Side chains at the interface between a nanobody and a Paraglomus protein

The surface that the nanobody covered was mostly helical, with a short loop, and mixed greasy valines and methionines with charged and polar side chains. It belonged to 9143_t:CDS:1 from Paraglomus, of which we may be seeing just one domain. All structures and binding outcomes here were computed, and none was measured in an assay.

The target: MPKASKNSRKQPTTHTIPKQTTKPDKKSTKEPKRPRSAFLYFCSEKREEVKKQHPSMKLGDTQRVLGEMWRNLSEAEKTPYNKLAVTDKKRYEDEKADKAKH

The starting nanobody: EVQLVESGGGLVEAGGSLRLSCVASGLTSRLLVMAWFRQVPGQEREFVSHIYPVVGYAYYADSVKGRFTISRDNAKNAMYLQMNELKPDDTAVYYCAALTGYPRNLESPSAYTFWGQGTQVTVSS

Structure prediction before any mutation:
Amino acid sequence: MPKASKNSRKQPTTHTIPKQTTKPDKKSTKEPKRPRSAFLYFCSEKREEVKKQHPSMKLGDTQRVLGEMWRNLSEAEKTPYNKLAVTDKKRYEDEKADKAKH
Amino acid sequence: EVQLVESGGGLVEAGGSLRLSCVASGLTSRLLVMAWFRQVPGQEREFVSHIYPVVGYAYYADSVKGRFTISRDNAKNAMYLQMNELKPDDTAVYYCAALTGYPRNLESPSAYTFWGQGTQVTVSS
Repeated sequence: MPKASKNSRKQPTTHTIPKQTTKPDKKSTKEPKRPRSAFLYFCSEKREEVKKQHPSMKLGDTQRVLGEMWRNLSEAEKTPYNKLAVTDKKRYEDEKADKAKH
Repeated sequence: EVQLVESGGGLVEAGGSLRLSCVASGLTSRLLVMAWFRQVPGQEREFVSHIYPVVGYAYYADSVKGRFTISRDNAKNAMYLQMNELKPDDTAVYYCAALTGYPRNLESPSAYTFWGQGTQVTVSS
């Protein structure tokens, strides 16, 4: 499937022209992983405990239980997971910035 | 904030059946797990069964598996225990219990915050 076309012109203004052009990010071969949500951090922490208590529970039921547990948390109880999500968003933004510098 | 009321206990001959009910009231929207325990005088409460009422997942102690069935009616905030093939060893006070918090050690009475007053089941030989 063809992708969106591209083509940018170079804008040379001097006699010494670097061969490399600055381009929109056309995707390098590896992008930083997207930030994880607070709920995903909660699930990662609690999934194994639920599985240990219920070894025969199907994965879909495990996920539904985790959803119910999350919905029952107070805002104060969600705070540790919100902090993890904020930290991971900063990791994502730093990695994007670092990749732009090479 | 959750009140639990059991009913359906009684006297039954060995091999017979009974159906227990537990109705929850109050702040029931956060109920995560409901359970049945039973107690013989002088002994600790013994786990019988639990259910996640929203999810529908049920779990049973080995001693009752295949004979007892836990179920729920979420419109009534009710949980039931159908007890078939009753034995004299099933004689006990049966308690309904509920948890709104984190599910940990669900076979232990200490996992549950709210308790009913109990209903007596007596199985004669």

Numbering runs sequentially along each chain, with no antibody scheme. Substitutions always refer to the binder. Each mutant was built on the best design so far, the template, and compared with it.

We begin in CDR1 with L32M, at a leucine that rested against target E68 and M69. It was a probable wash for predicted binding. Methionine kept both contacts and reached target N72, while binder R30 let go of N72. One flexible, greasy side chain apparently stood in for another, and the template stayed.

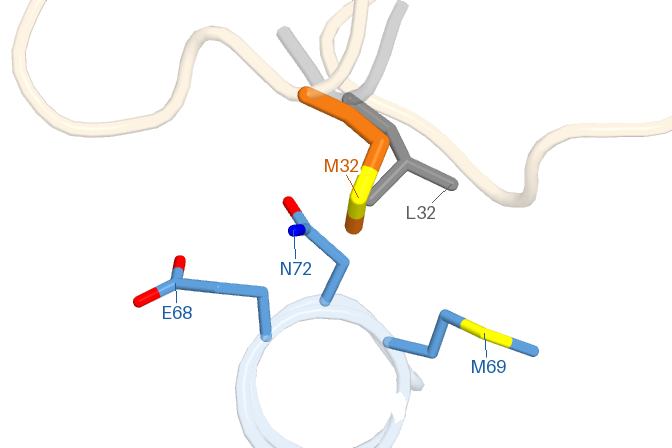
L32M beside target E68, M69 and N72, with the old side chain gray, the new one orange and target residues blue. Dashes in these pictures mark polar contacts in a single prediction; some don't hold up in repeat predictions, and the text doesn't count them.

L32H+Y52F+R104Y changed that leucine along with two other residues. Y52 in CDR2 hydrogen-bonded to target H54 and lay against H54, M57 and V65, while R104 in CDR3 grazed target Q53. Predicted affinity fell sharply, and the mutant could not be placed reliably. Losing the tyrosine hydroxyl or making position 32 polar may have contributed.

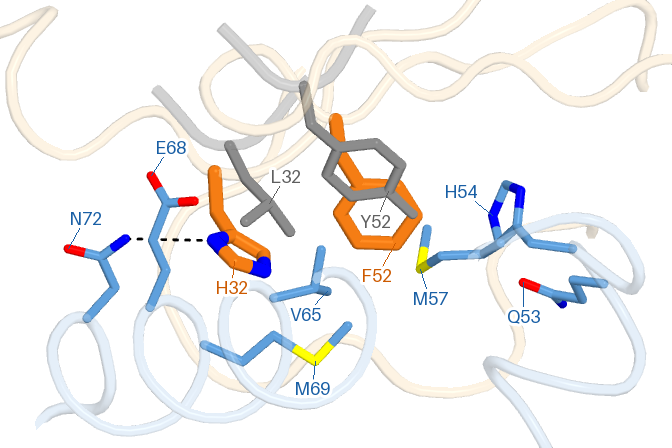
Y52F and L32H near target H54, M57, V65, E68 and M69.

R104K altered only the arginine at the edge of target Q53. It is worth a look because it left predicted binding about where it was. Lysine also just brushed Q53, and keeping the positive charge probably changed little there.

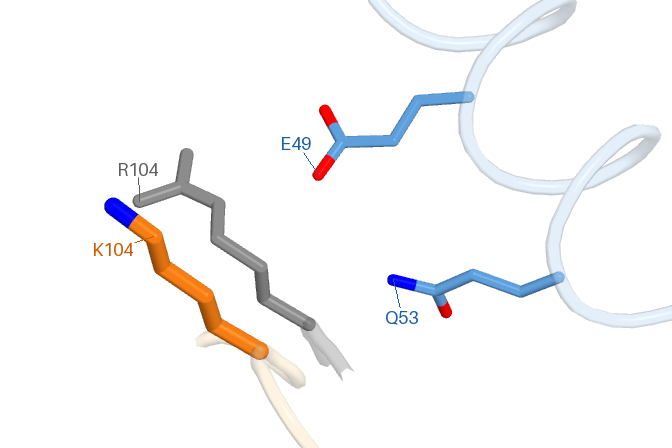
R104K near target E49 and Q53.

L32K returned to the leucine on target E68 and M69. With it in place, the binder was predicted to underperform the template badly, and no dependable pose emerged. Although E68 offered an opposite charge, burying a lysine beside M69 likely cost more than any pairing could repay.

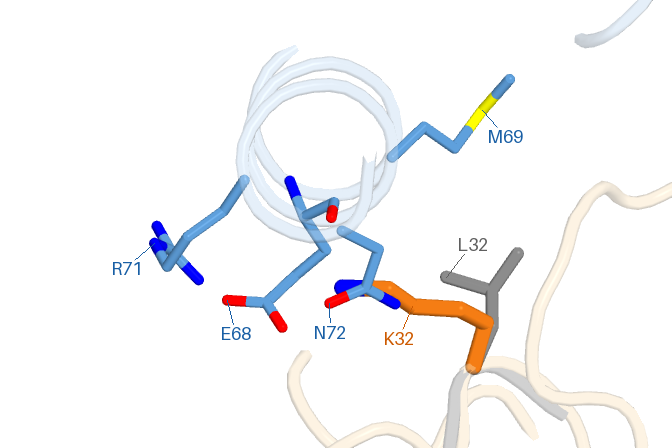
L32K laid onto the template's pose, near target E68, M69, R71 and N72.

Y52T replaced the ring that spanned target H54, M57 and V65. Afterward the binder was expected to bind much more loosely, and its position was uncertain. Threonine has a hydroxyl too, but was presumably too short to fill the same space.

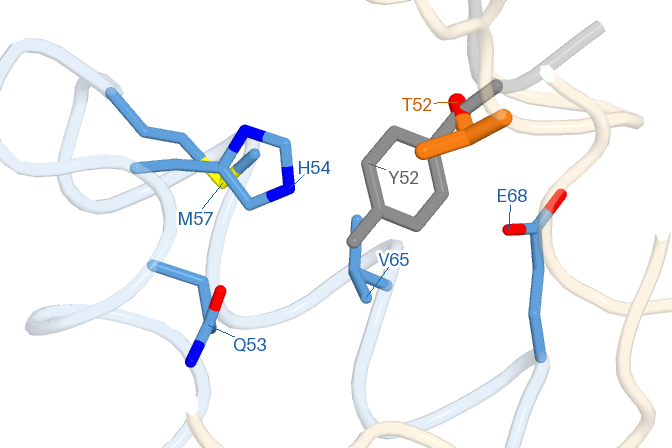
Y52T near target H54, M57 and V65.

Y57S+G101K+E107P changed a CDR2 tyrosine lying on target H54 and M57, plus two CDR3 residues with no steady contact. This was a probable improvement in computed binding, and it became the template. S57 only skimmed target M57 and D61, and P107 made no lasting contact, but K101 reached target N72 and L73 and formed a salt bridge with E77. That charge pair is an attractive explanation, though it was not tested alone.

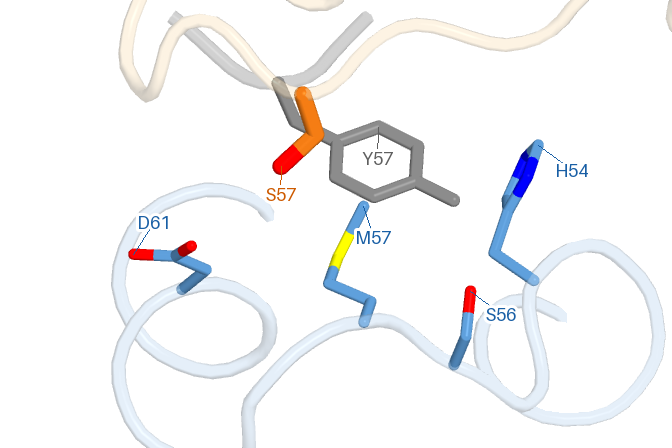
Y57S near target H54, S56, M57 and D61.

S57R+P103F+L106I replaced the new serine, a proline against target M69 and a leucine against target Q53. Much of the predicted affinity was lost, and no convincing complex formed. The two larger side chains may have crowded the interface, or CDR3 may have changed shape.

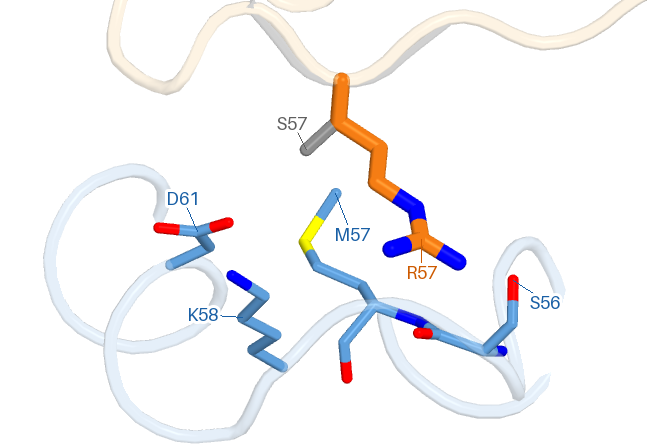
S57R laid onto the template's pose, near target S56, M57, K58 and D61.

R104E reversed the charge of an arginine that now sat close to target K46. It deserves a look because it improved predicted binding, and it was carried forward. The backbone of E104 hydrogen-bonded to target Q53, and binder Y59 and Y102 gained contact with target M57 and V50, respectively. Since lysine had made no difference earlier, relief of repulsion between positive charges is a plausible reason.

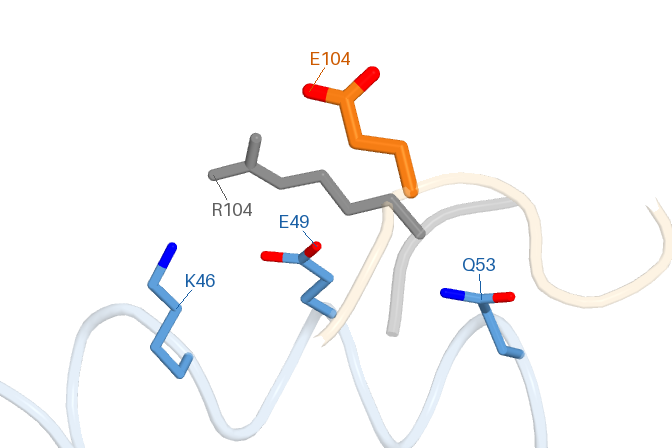
R104E near target K46, E49 and Q53.

L99T+Y102F+P103S stayed within CDR3. L99 had no steady partner, Y102 lay against target E49, V50, Q53 and M69, and the backbone of P103 hydrogen-bonded to Q53. This mutant was predicted to outbind the template and replaced it. F102 kept E49, V50 and M69, while T99 and S103 made no lasting contact. Binder Y52 traded its hydrogen bond with target H54 for one to the backbone of V50. Phenylalanine may have suited the greasy patch, or the loop may have settled differently.

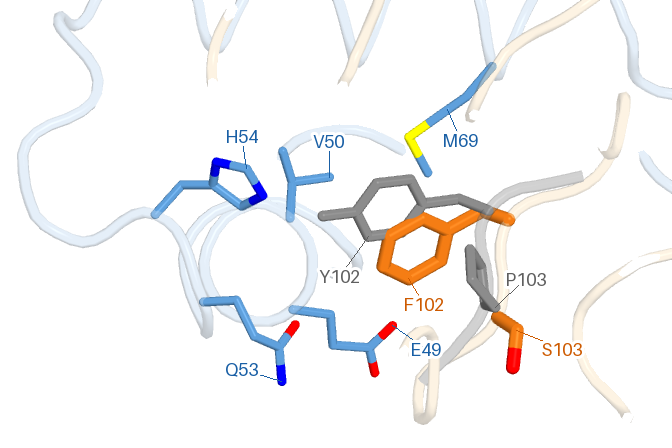
Y102F and P103S near target E49, V50, Q53, H54 and M69.

R30E+H50T+V55E touched three sites. R30 met target N72 near the like charge of R71, H50 met target Q53 and H54, and V55 nestled against target D61, R64 and V65. The resulting binder was expected to bind far more weakly and had no trustworthy pose. Any relief near R71 may have been outweighed by an acid beside D61 or by losing the histidine.

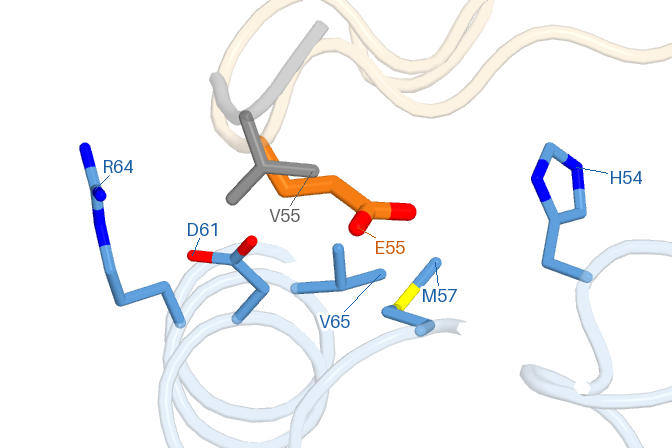
V55E laid onto the template's pose, near target D61, R64 and V65.

V54I enlarged a valine that touched target V65 and E68 and hydrogen-bonded through its backbone to R64. For modelled binding, it was probably a draw. Isoleucine kept the bond and leaned on R64 instead, seemingly an even trade, so the template kept valine.

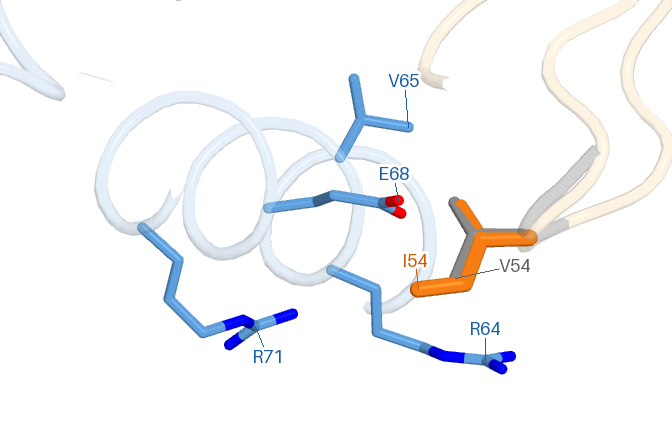
V54I near target R64, V65 and E68.

S29G+V54F+Y59N changed that valine, a serine whose backbone bonded to target R71, and a tyrosine on target Q53. As a result, predicted affinity dropped steeply. G29 kept its bond, but F54 touched only target E68 and lost the bond to R64, and N59 scarcely reached Q53 and H54. The ring at 54 may have been too bulky, though the other substitutions could share the blame.

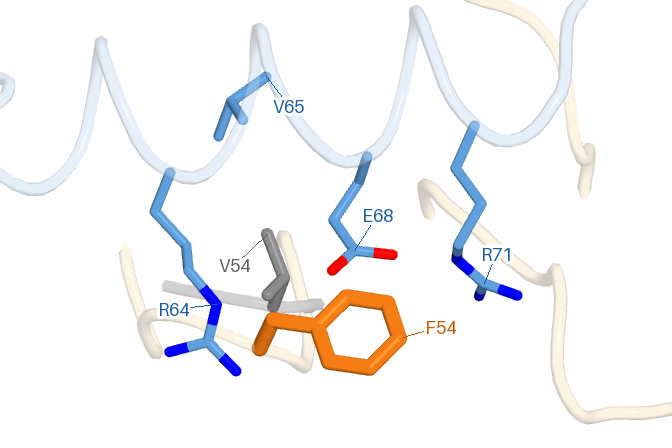
V54F near target R64, V65, E68 and R71.

Y52V+S57Y+K101M replaced the tyrosine across target V50, H54, M57 and V65, the serine now bonded to H54, and the lysine paired with E77. It is instructive because it impaired predicted binding. Y57 spread over target H54 and M57 and hydrogen-bonded to D61 and the backbone of K58. But V52 retained only H54, and M101 had no steady partner. The gains at 57 apparently could not offset those losses.

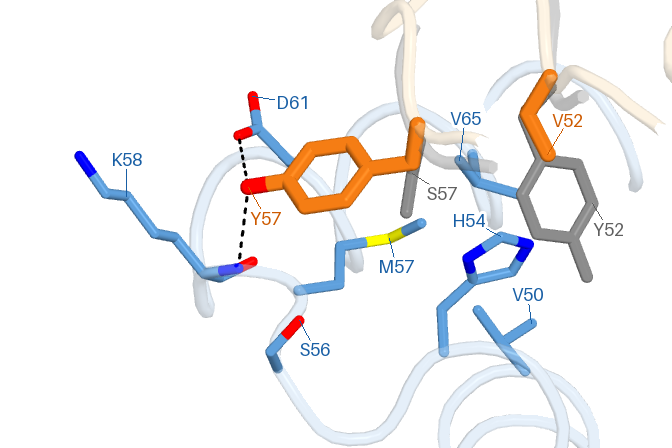
S57Y and Y52V near target V50, H54, M57, K58, D61 and V65.

V55A+S57E+Y59D changed the CDR2 residues on target D61, R64 and V65, on H54, and on Q53, respectively. The mutant was predicted to bind less well than the template. E57 lay against target H54 and M57 and bonded to S56, but A55 kept only D61, and D59 hardly reached H54. Thinner packing at 55 and 59 may explain the decline.

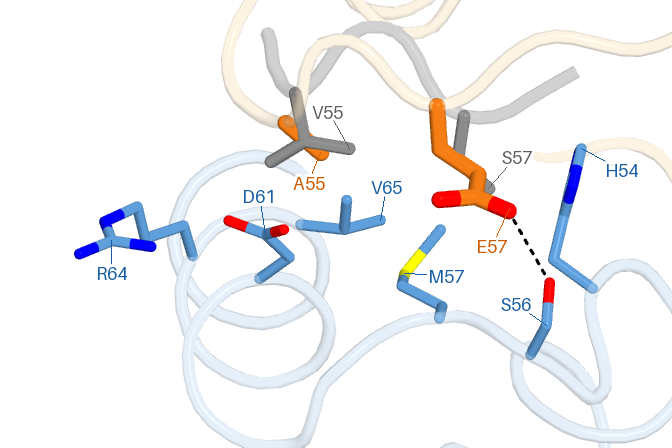
V55A and S57E near target H54, S56, M57, D61, R64 and V65.

V55Y+E104H+P107S altered the same valine, the glutamate that now lay against target E49 despite their like charges, and the proline now on target Q53. Computed binding became much looser, and the pose was unresolved. Tyrosine may have overfilled the valine's site, although CDR3 changed too.

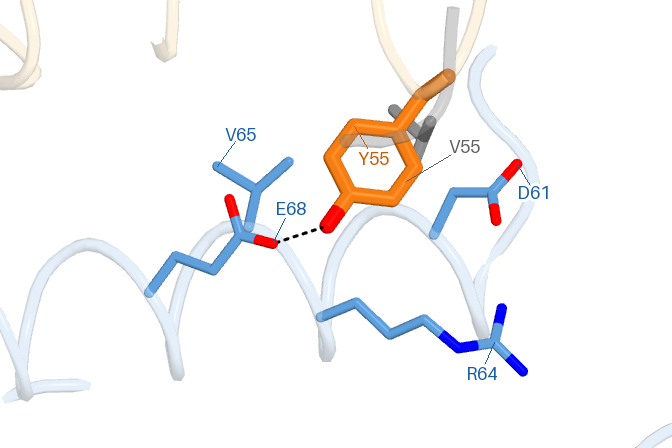
V55Y near target D61, R64, V65 and E68.

L32F+S57Y+E104D revisited the residues on target E68 and M69, on H54, and on E49. The combination was a probable setback for predicted binding. F32 added target V65 and Y57 covered H54 and M57, but D104 merely grazed Q53. Binder S29 and R30 lost their hold on target R71 and N72, though R30 gained a salt bridge with E68. The larger ring at 32 may have displaced CDR1.

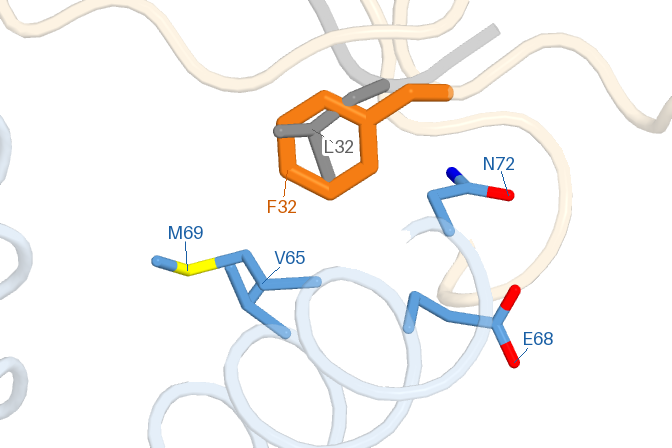
L32F near target V65, E68, M69 and N72.

L32M+Y52K+F102E changed the leucine on target E68 and M69, the tyrosine over V50, H54, M57 and V65, and the phenylalanine on E49, V50 and M69. Predicted affinity suffered a large loss, with no credible pose. Methionine had been tolerated alone, so suspicion falls on the two charges that replaced rings on greasy surfaces.

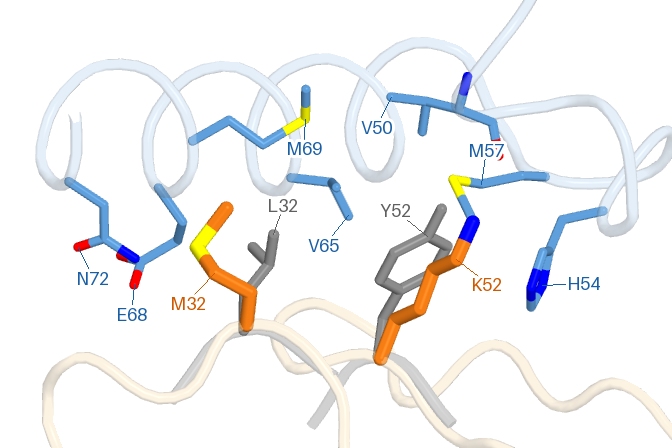
Y52K and L32M laid onto the template's pose, near target V50, H54, M57, V65, E68 and M69.

L32D+V55L+S57G replaced the leucine on target E68 and M69, the valine on D61, R64 and V65, and the serine bonded to H54. It merits attention because it severely weakened predicted binding. With no reliable pose we can only infer the cause, but aspartate would have faced the like charge of E68 while giving up greasy contact with M69.

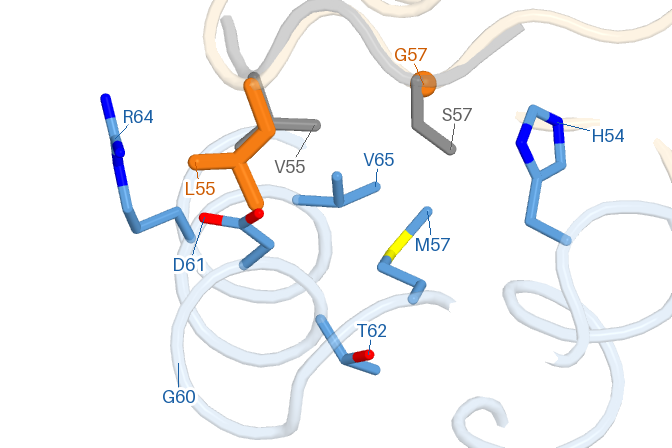
V55L and S57G laid onto the template's pose, near target H54, M57, D61, R64 and V65.

The best design overall therefore carried Y57S+L99T+G101K+Y102F+P103S+R104E+E107P. It was predicted to bind far better than the starting nanobody, with a confidently modelled interface.

Its sequence: EVQLVESGGGLVEAGGSLRLSCVASGLTSRLLVMAWFRQVPGQEREFVSHIYPVVGSAYYADSVKGRFTISRDNAKNAMYLQMNELKPDDTAVYYCAATTKFSENLPSPSAYTFWGQGTQVTVSS

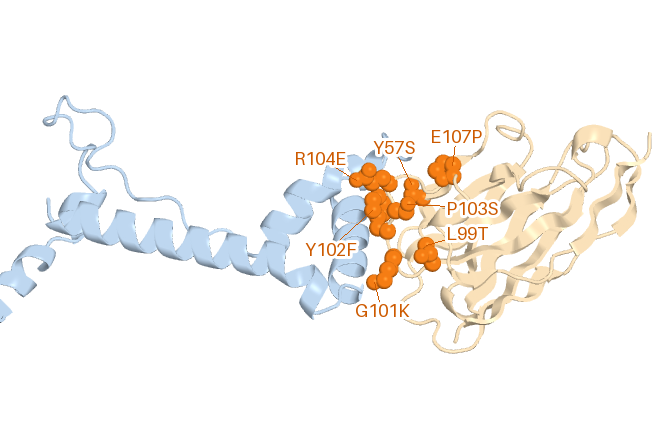
The whole final complex, with the target pale blue, the binder pale orange and side chains that differ from the start as orange spheres.

So what did this target want? The predictions favored a greasy core on target V50, M57, V65 and M69, supplied by binder leucine or methionine at 32, tyrosine at 52, valine or isoleucine at 54, valine at 55 and an aromatic ring at 102. Around it, they favored lysine at 101 reaching target E77 and glutamate over arginine at 104. Binder S29, R30 and T100 held target R71 and N72, while H50, S57, Y59 and P107 held Q53 and H54.

The predictions disfavored charges in that core, small residues at 52 and bulky rings at 54 or 55. Single substitutions supported the preferences at 32, 52 and 104 and the tolerance of isoleucine at 54. The rest came from combined substitutions or modelled contacts and is less certain.